Reading nanobody mutations against a HigA antidote protein

The target is the addiction module antidote protein, HigA family, from Advenella.

Target sequence: MMKNHPHPGELLKANIIETSGVYVTEAAARLGVSRTTLSRLLNGRIGVSPDMALRLEKAGLSNARFWMDLQTNYELSKVDLKNLNHVRSLISK

Starting nanobody, numbered sequentially rather than by an antibody scheme: EVQLVESGGGLVQPGGSLRLSCAASGFSVNSEAFIGWVRRAPGKGEELVARMFPLHNWTSYADSVKGRFTISADISKNTAYLQMNSLRVEDTAVYYCAREGYFSRSGGLGPDYWGQGTLVTVSS

In silico complex, binder last:
Amino acid sequence: MMKNHPHPGELLKANIIETSGVYVTEAAARLGVSRTTLSRLLNGRIGVSPDMALRLEKAGLSNARFWMDLQTNYELSKVDLKNLNHVRSLISK
Amino acid sequence: EVQLVESGGGLVQPGGSLRLSCAASGFSVNSEAFIGWVRRAPGKGEELVARMFPLHNWTSYADSVKGRFTISADISKNTAYLQMNSLRVEDTAVYYCAREGYFSRSGGLGPDYWGQGTLVTVSS
């Protein structure tokens, strides 16, 4: 398993800023969201919501399922499994 | 059938350079998947060296190689590369090209396809 599961905002920032050359303000306008909302997403302060995922898909940036899966992988990767060592099986082996 | 074939390994002196190639078939390197390089040195576990997502122009590097290694892709050749500069003895390892998809396959996080590996030896 590869470590370092990126926040979805990292991929989006790389695409928007580095590839497309579109400023955050213009990207937010095209997505129909506030600049503050988009900036928080790009900086990893908030996750990709279903609404945002659909907006990204409509804007031509992969499909909504991809963004939701990436968000899920990110969230799971942040859980420290050592905090779960006391969890016992609910099923018989 | 998805395949990843590495090449470009060899013997090089410290301070030297080497470029590894990973020819992909059965999928596009510009798809919804991560492509990365993982290395295994004797007596050590796996280390993720570099990873990219070409579709979104994203890359990430291990701290041990930042500033020395560069991952890239040539979409027209469906090939990923790892440019390794300022090589050190501790970079000696077998280097594997690996792919990680983000759609449900084989139940999880982590690479779903691996190449055969290419040996890089850094020695005086």
């Amino acid at each position: 398993m590869m470590k370092n599961h990126p926040h979805p905002g990292e991929l989006l920032k790389a695409n928007i800023i580095e590839t497309s050359g579109v400023y955050v303000t213009e990207a937010a306008a095209r997505l129909g969201v506030s600049r503050t909302t988009l900036s928080r997403l790009l900086n990893g302060r908030i996750g990709v919501s279903p609404d945002m995922a659909l907006r990204l898909e409509k804007a031509g940036l992969s499909n909504a399922r991809f963004w939701m899966d990436l968000q899920t992988n990110y969230e799971l990767s942040k859980v420290d499994l050592k905090n779960l060592n006391h969890v016992r099986s609910l099923i018989s082996k | 059938e998805v395949q990843l074939v590495e090449s470009g390994g060899g013997l090089v002196q410290p301070g030297g350079s080497l470029r590894l190639s990973c020819a992909a078939s059965g999928f596009s390197v510009n798809s919804e998947a991560f492509i990365g390089w993982v290395r295994r040195a004797p007596g050590k576990g796996e280390e993720l060296v570099a990873r990219m997502f070409p579709l979104h122009n994203w890359t990430s590097y291990a701290d041990s190689v930042k500033g020395r290694f560069t991952i890239s892709a040539d979409i027209s050749k469906n090939t990923a590369y790892l440019q390794m500069n300022s090589l050190r003895v501790e970079d000696t390892a077998v280097y594997y090209c690996a792919r990680e998809g983000y759609f449900s396959r084989s139940g999880g996080l982590g690479p779903d396809y691996w190449g055969q590996g290419t040996l890089v030896t850094v020695s005086s």

All structures and binding effects here are computed predictions, not experimental measurements.

Is it true that P to I at position 111 would leave binding unaffected? This proline stiffens the binder's CDR3 loop. Its contacts are unknown, because the starting design cannot be placed reliably on the target.

Prediction: Yes, essentially unaffected. The isoleucine variant is just as hard to place. The parent sequence, meaning the best design so far, remains the starting one.

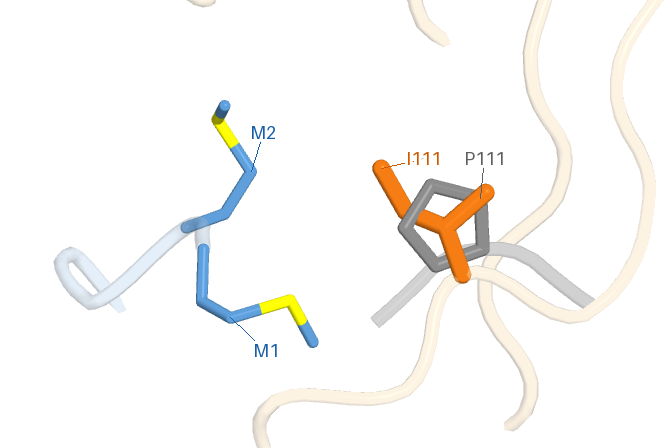
P to I at position 111 near target M1 and M2, with the old side chain gray, the new one orange and target residues blue. The close-ups each come from a single predicted structure, whose polar contacts are dashed; the discussion ignores those that don't recur across predictions.

Were the binder to carry G to M at position 110, how would it fare? The mutation gives a flexible CDR3 glycine a long nonpolar side chain.

Prediction: Likely on par with the parent sequence. The added bulk brings no clear binding geometry, and glycine stays.

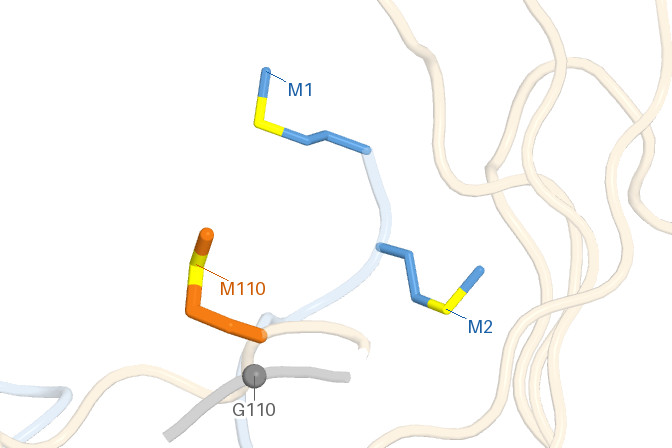
G to M at position 110, with target M1 and M2.

Does E to F at position 32 strengthen the binder's hold? An aromatic ring replaces a negative charge in CDR1.

Prediction: No, binding gets weaker. Glutamate may offer a useful polar group, though no trustworthy contacts are available to show it.

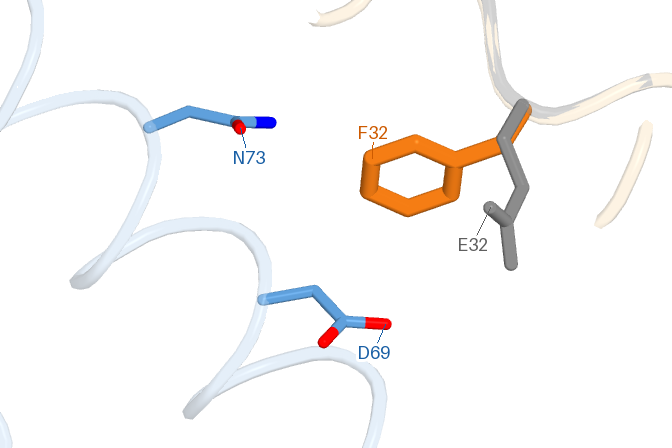
E to F at position 32, with target D69 and N73 and the old binder overlaid on the new pose.

Does F to L at position 34 leave binding unchanged? This CDR1 side chain stays hydrophobic but loses its ring.

Prediction: Yes, about unchanged. Leucine seems tolerated in this poorly defined complex, but it is not adopted.

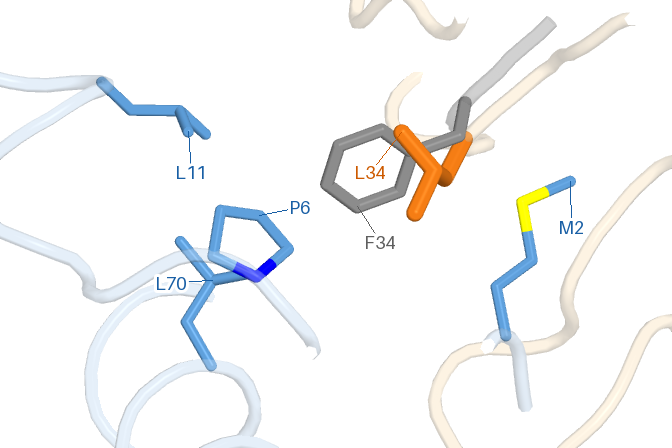
F to L at position 34, with target M2, P6, L11 and L70.

Is it true that N to S at position 57 would make no difference? A CDR2 amide becomes a smaller hydroxyl side chain.

Prediction: Yes, binding is much the same. Neither residue can be assigned a target partner, and asparagine stays.

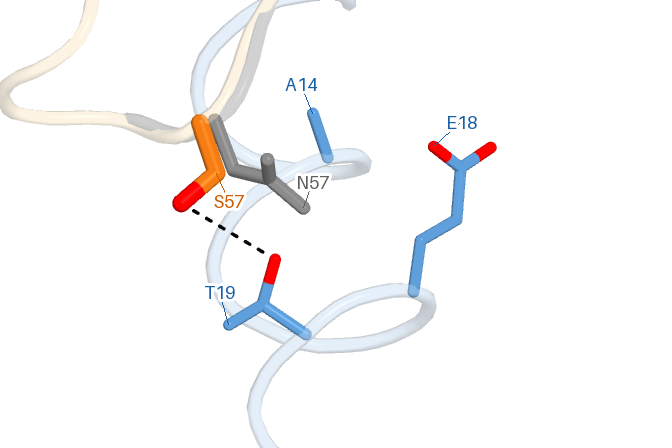
N to S at position 57, with target A14, E18 and T19.

How would the binder fare with H to T at position 56? In CDR2, a polar ring gives way to a short, branched side chain.

Prediction: Likely worse than the parent sequence. Threonine may lack histidine's reach or flat surface, but the structures are too uncertain to say.

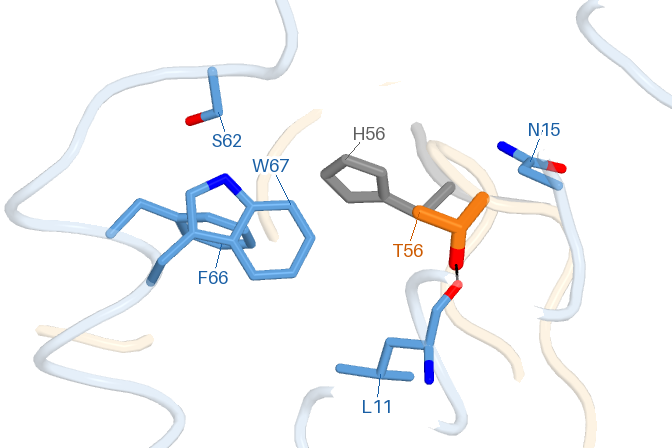
H to T at position 56, with target L11, N15, S62, F66 and W67.

Does E to M at position 100 tighten binding? The mutation removes a CDR3 charge while keeping a long side chain.

Prediction: No, binding weakens. No dependable contacts explain the drop, and glutamate is retained.

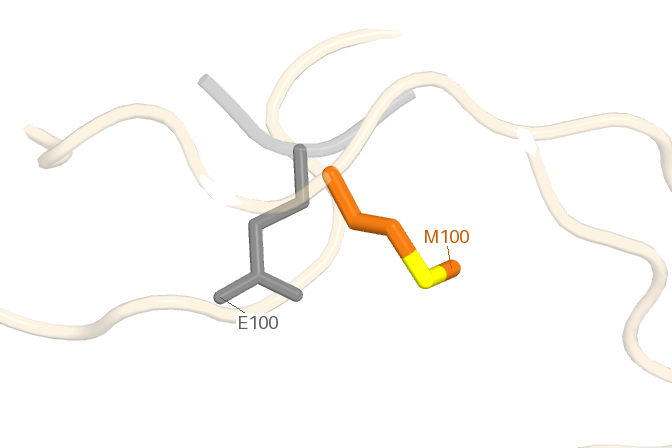
E to M at position 100, with the old binder overlaid on the new pose and no target residue close enough to draw.

Does F to H at position 34 leave binding as it was? This CDR1 position keeps a ring but becomes more polar.

Prediction: No, binding goes down. Since leucine is tolerated in the same parent sequence, the position probably prefers a nonpolar residue.

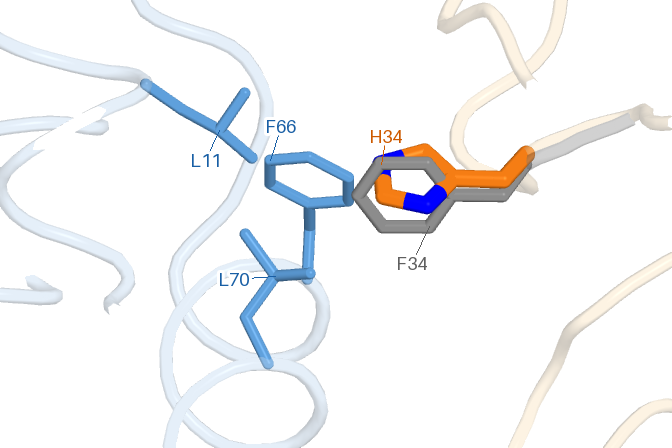
F to H at position 34, with target L11, F66 and L70 and the old binder overlaid on the new pose.

Is it true that E to L at position 32 would leave binding unaffected? Here the CDR1 glutamate becomes a hydrophobic residue of similar size.

Prediction: No, binding would drop. Leucine and phenylalanine both fall short, which suggests that lost polarity matters more than added bulk.

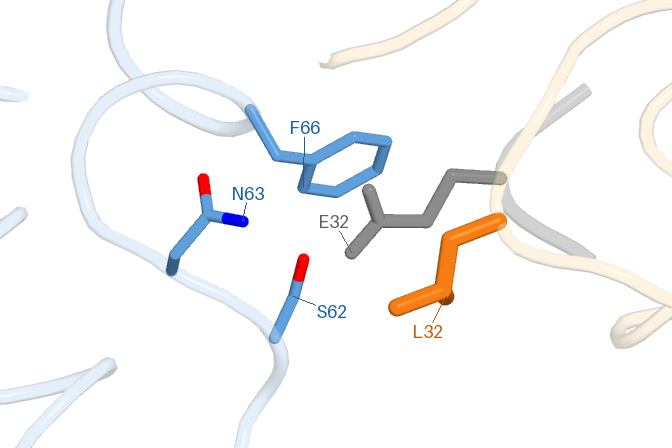
E to L at position 32, with target S62, N63 and F66.

Were the binder to carry Y to V at position 102, how would it compare? A large CDR3 aromatic, its partners unknown, becomes small and branched.

Prediction: Likely better, and this variant becomes the parent sequence. The binder now takes a defined position, with V102 against target F66, D69 and L70 and its backbone hydrogen bonded to target N73. A compact side chain may let the loop settle closer to this helix than tyrosine allows.

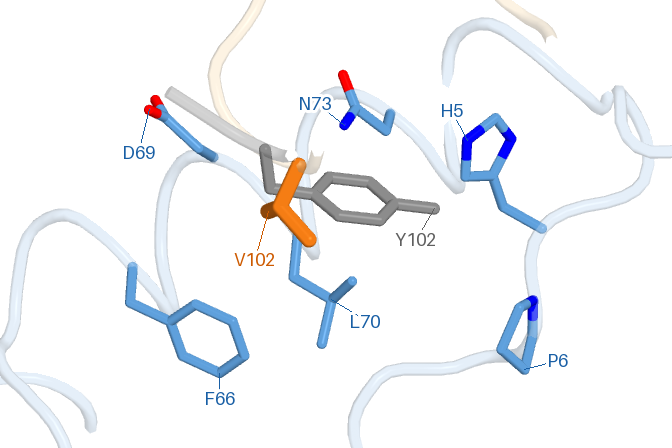
Y to V at position 102, with target F66, D69, L70 and N73.

With V102 in place, does F to L at position 34 strengthen the hold? The binder's phenylalanine rests on target P6 and L70.

Prediction: No, binding gets weaker, and the binder's placement becomes uncertain again. Leucine may be too small to bridge those nonpolar residues. A mutation that looks neutral in one parent sequence can be costly in another.

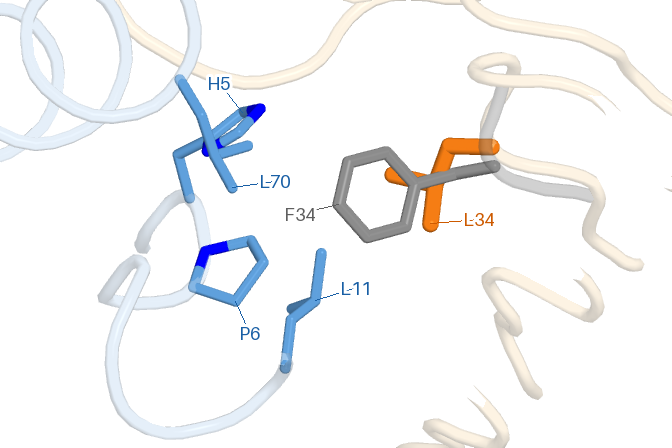
F to L at position 34, with target H5, P6, L11 and L70.

Does P to M at position 111 leave binding unchanged? This CDR3 proline has no consistent contact with the target in the parent sequence.

Prediction: No, binding goes down, and the complex loses definition. Contacts do not explain this. Proline may support the loop shape adopted with V102, which would fit its replacement by isoleucine costing nothing evident in the starting design.

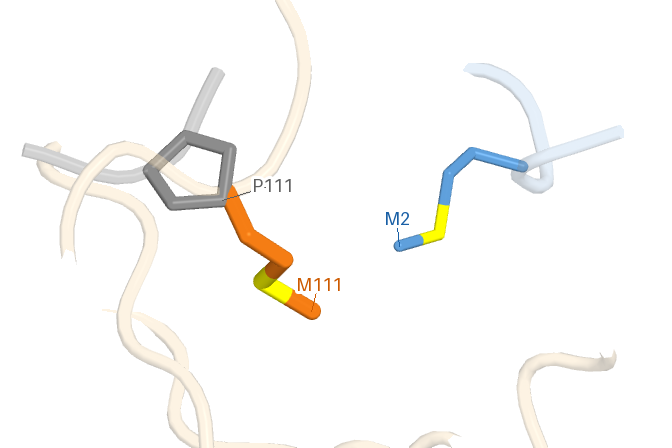
P to M at position 111, with target M2.

Is it true that W to N at position 58 would have no effect on binding? This CDR2 tryptophan lies against target P6, E10, L11 and A14, and hydrogen bonds to E10.

Prediction: No, binding would fall sharply, with no reliable arrangement remaining. Asparagine can donate a hydrogen bond, but probably cannot replace the broad ring covering this helix and the neighboring loop.

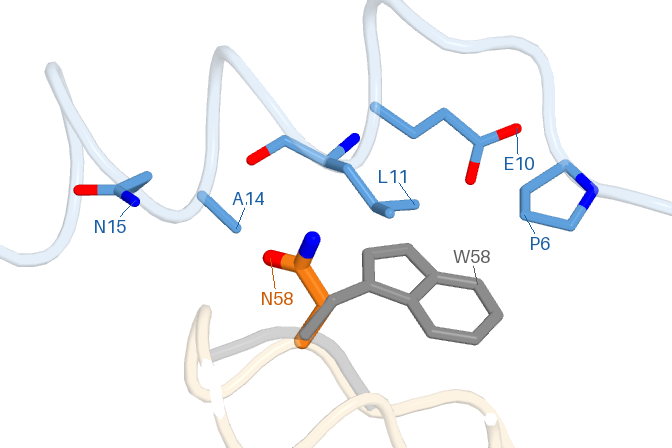
W to N at position 58, overlaid on the earlier design's pose, with target P6, E10, L11 and A14.

How would F to Y at position 103 fare against the parent sequence? The mutation adds a hydroxyl to a CDR3 ring that contacts target R65, F66 and D69.

Prediction: Likely better, so Y103 is carried forward with V102. The ring keeps the same neighbors. Elsewhere, binder F34 gains contact with target H5, while binder E100 loses its hydrogen bond to that histidine. The hydroxyl may suit the charged surroundings, though the contacts give no clear cause.

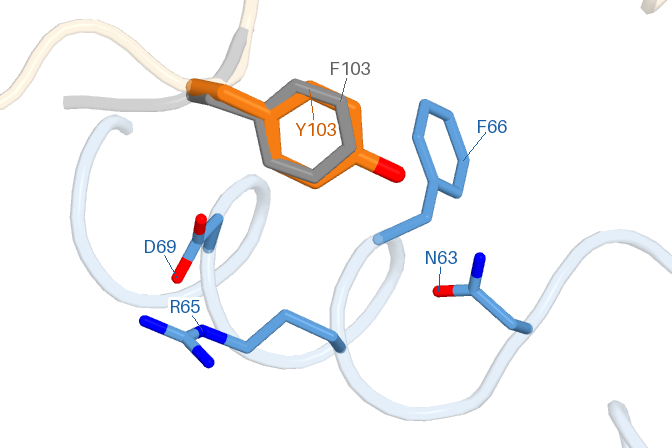
F to Y at position 103, with target N63, R65, F66 and D69.

Does Y to W at position 103 strengthen binding? A larger double ring replaces the tyrosine lying along target R65, F66 and D69.

Prediction: No, binding gets far weaker. Tryptophan only grazes target D69 and N73, giving up R65 and F66. It seems too bulky for a spot that accepts phenylalanine or tyrosine.

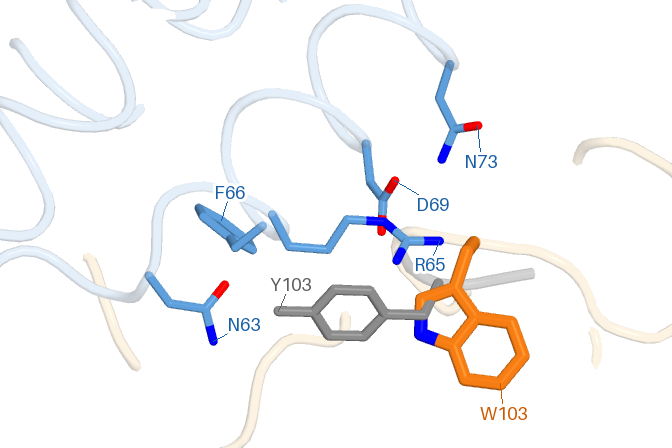
Y to W at position 103, with target N63, R65, F66, D69 and N73.

Does F to M at position 53 leave binding unchanged? This CDR2 phenylalanine touches target L11 and F66, hydrophobic residues on separate helices.

Prediction: No, binding goes up, and M53 joins the parent sequence. Methionine keeps both partners. Hydrogen bonds appear from binder E32 to target S62 and from binder Y103 to target N63, while binder F34 loses contact with target H5. A flexible side chain may fill the same space while letting nearby loops settle.

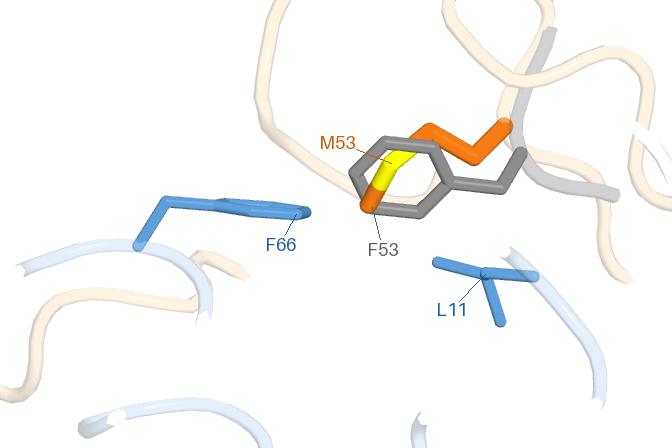
F to M at position 53, with target L11 and F66.

Is it true that E to I at position 100 would leave binding unaffected? This CDR3 glutamate only brushes target M2 and H5.

Prediction: No, binding would drop. Isoleucine sits against target M2, but the hydrogen bond from binder Y103 to target N63 disappears. Since methionine also fares worse here, glutamate may help indirectly, perhaps by favoring the loop's shape.

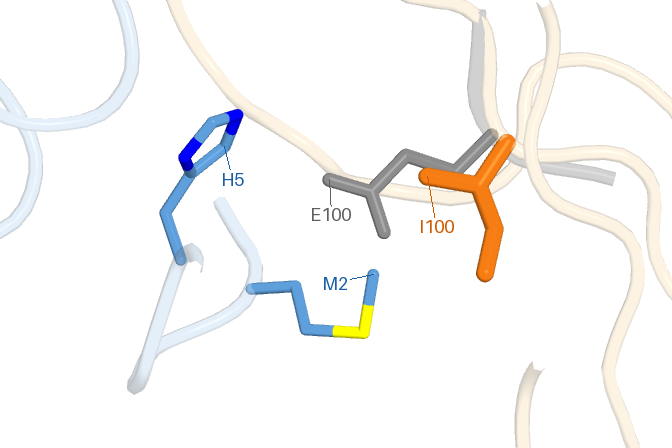
E to I at position 100, with target M2 and H5.

The best design combines Y to V at position 102, F to Y at position 103 and F to M at position 53. It is predicted to bind far better than the start, with moderate confidence in the modelled interface.

Final sequence: EVQLVESGGGLVQPGGSLRLSCAASGFSVNSEAFIGWVRRAPGKGEELVARMMPLHNWTSYADSVKGRFTISADISKNTAYLQMNSLRVEDTAVYYCAREGVYSRSGGLGPDYWGQGTLVTVSS

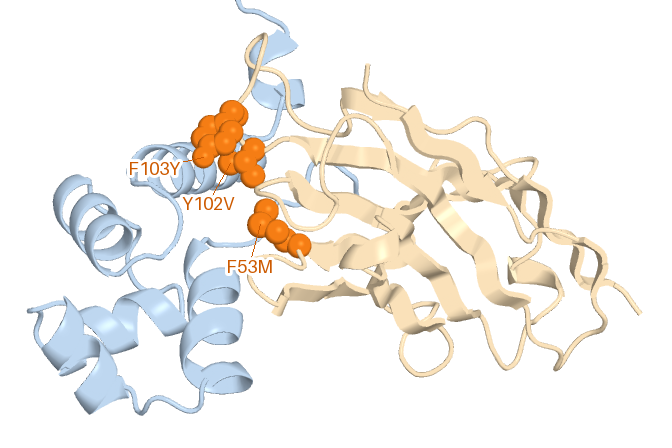
The final complex, with the target pale blue, the binder pale orange and side chains that differ from the start as orange spheres.

The predictions favor a binder that covers the target's hydrophobic patch around P6, L11, F66 and L70 with well-fitted side chains. That means a broad tryptophan at binder position 58, phenylalanine at 34, flexible methionine at 53 and compact valine at 102.

Around that patch they favor polar partners: binder E32 bonding to target S62, binder H56 to target N15 and S62, and binder Y103 to target N63. Binder E100 and P111 are worth keeping, the latter touching target M2 in the final model. Binder L48 also meets target M2, binder R51 bonds to the backbone of target N4, and binder L109 lies against target N73, L76 and S77, although no variant tests these positions.

In the binder, the predictions argue against hydrophobic replacements at 32 and 100, smaller residues at 34, 56 and 58, methionine at 111, and the bulk of tyrosine at 102 or tryptophan at 103.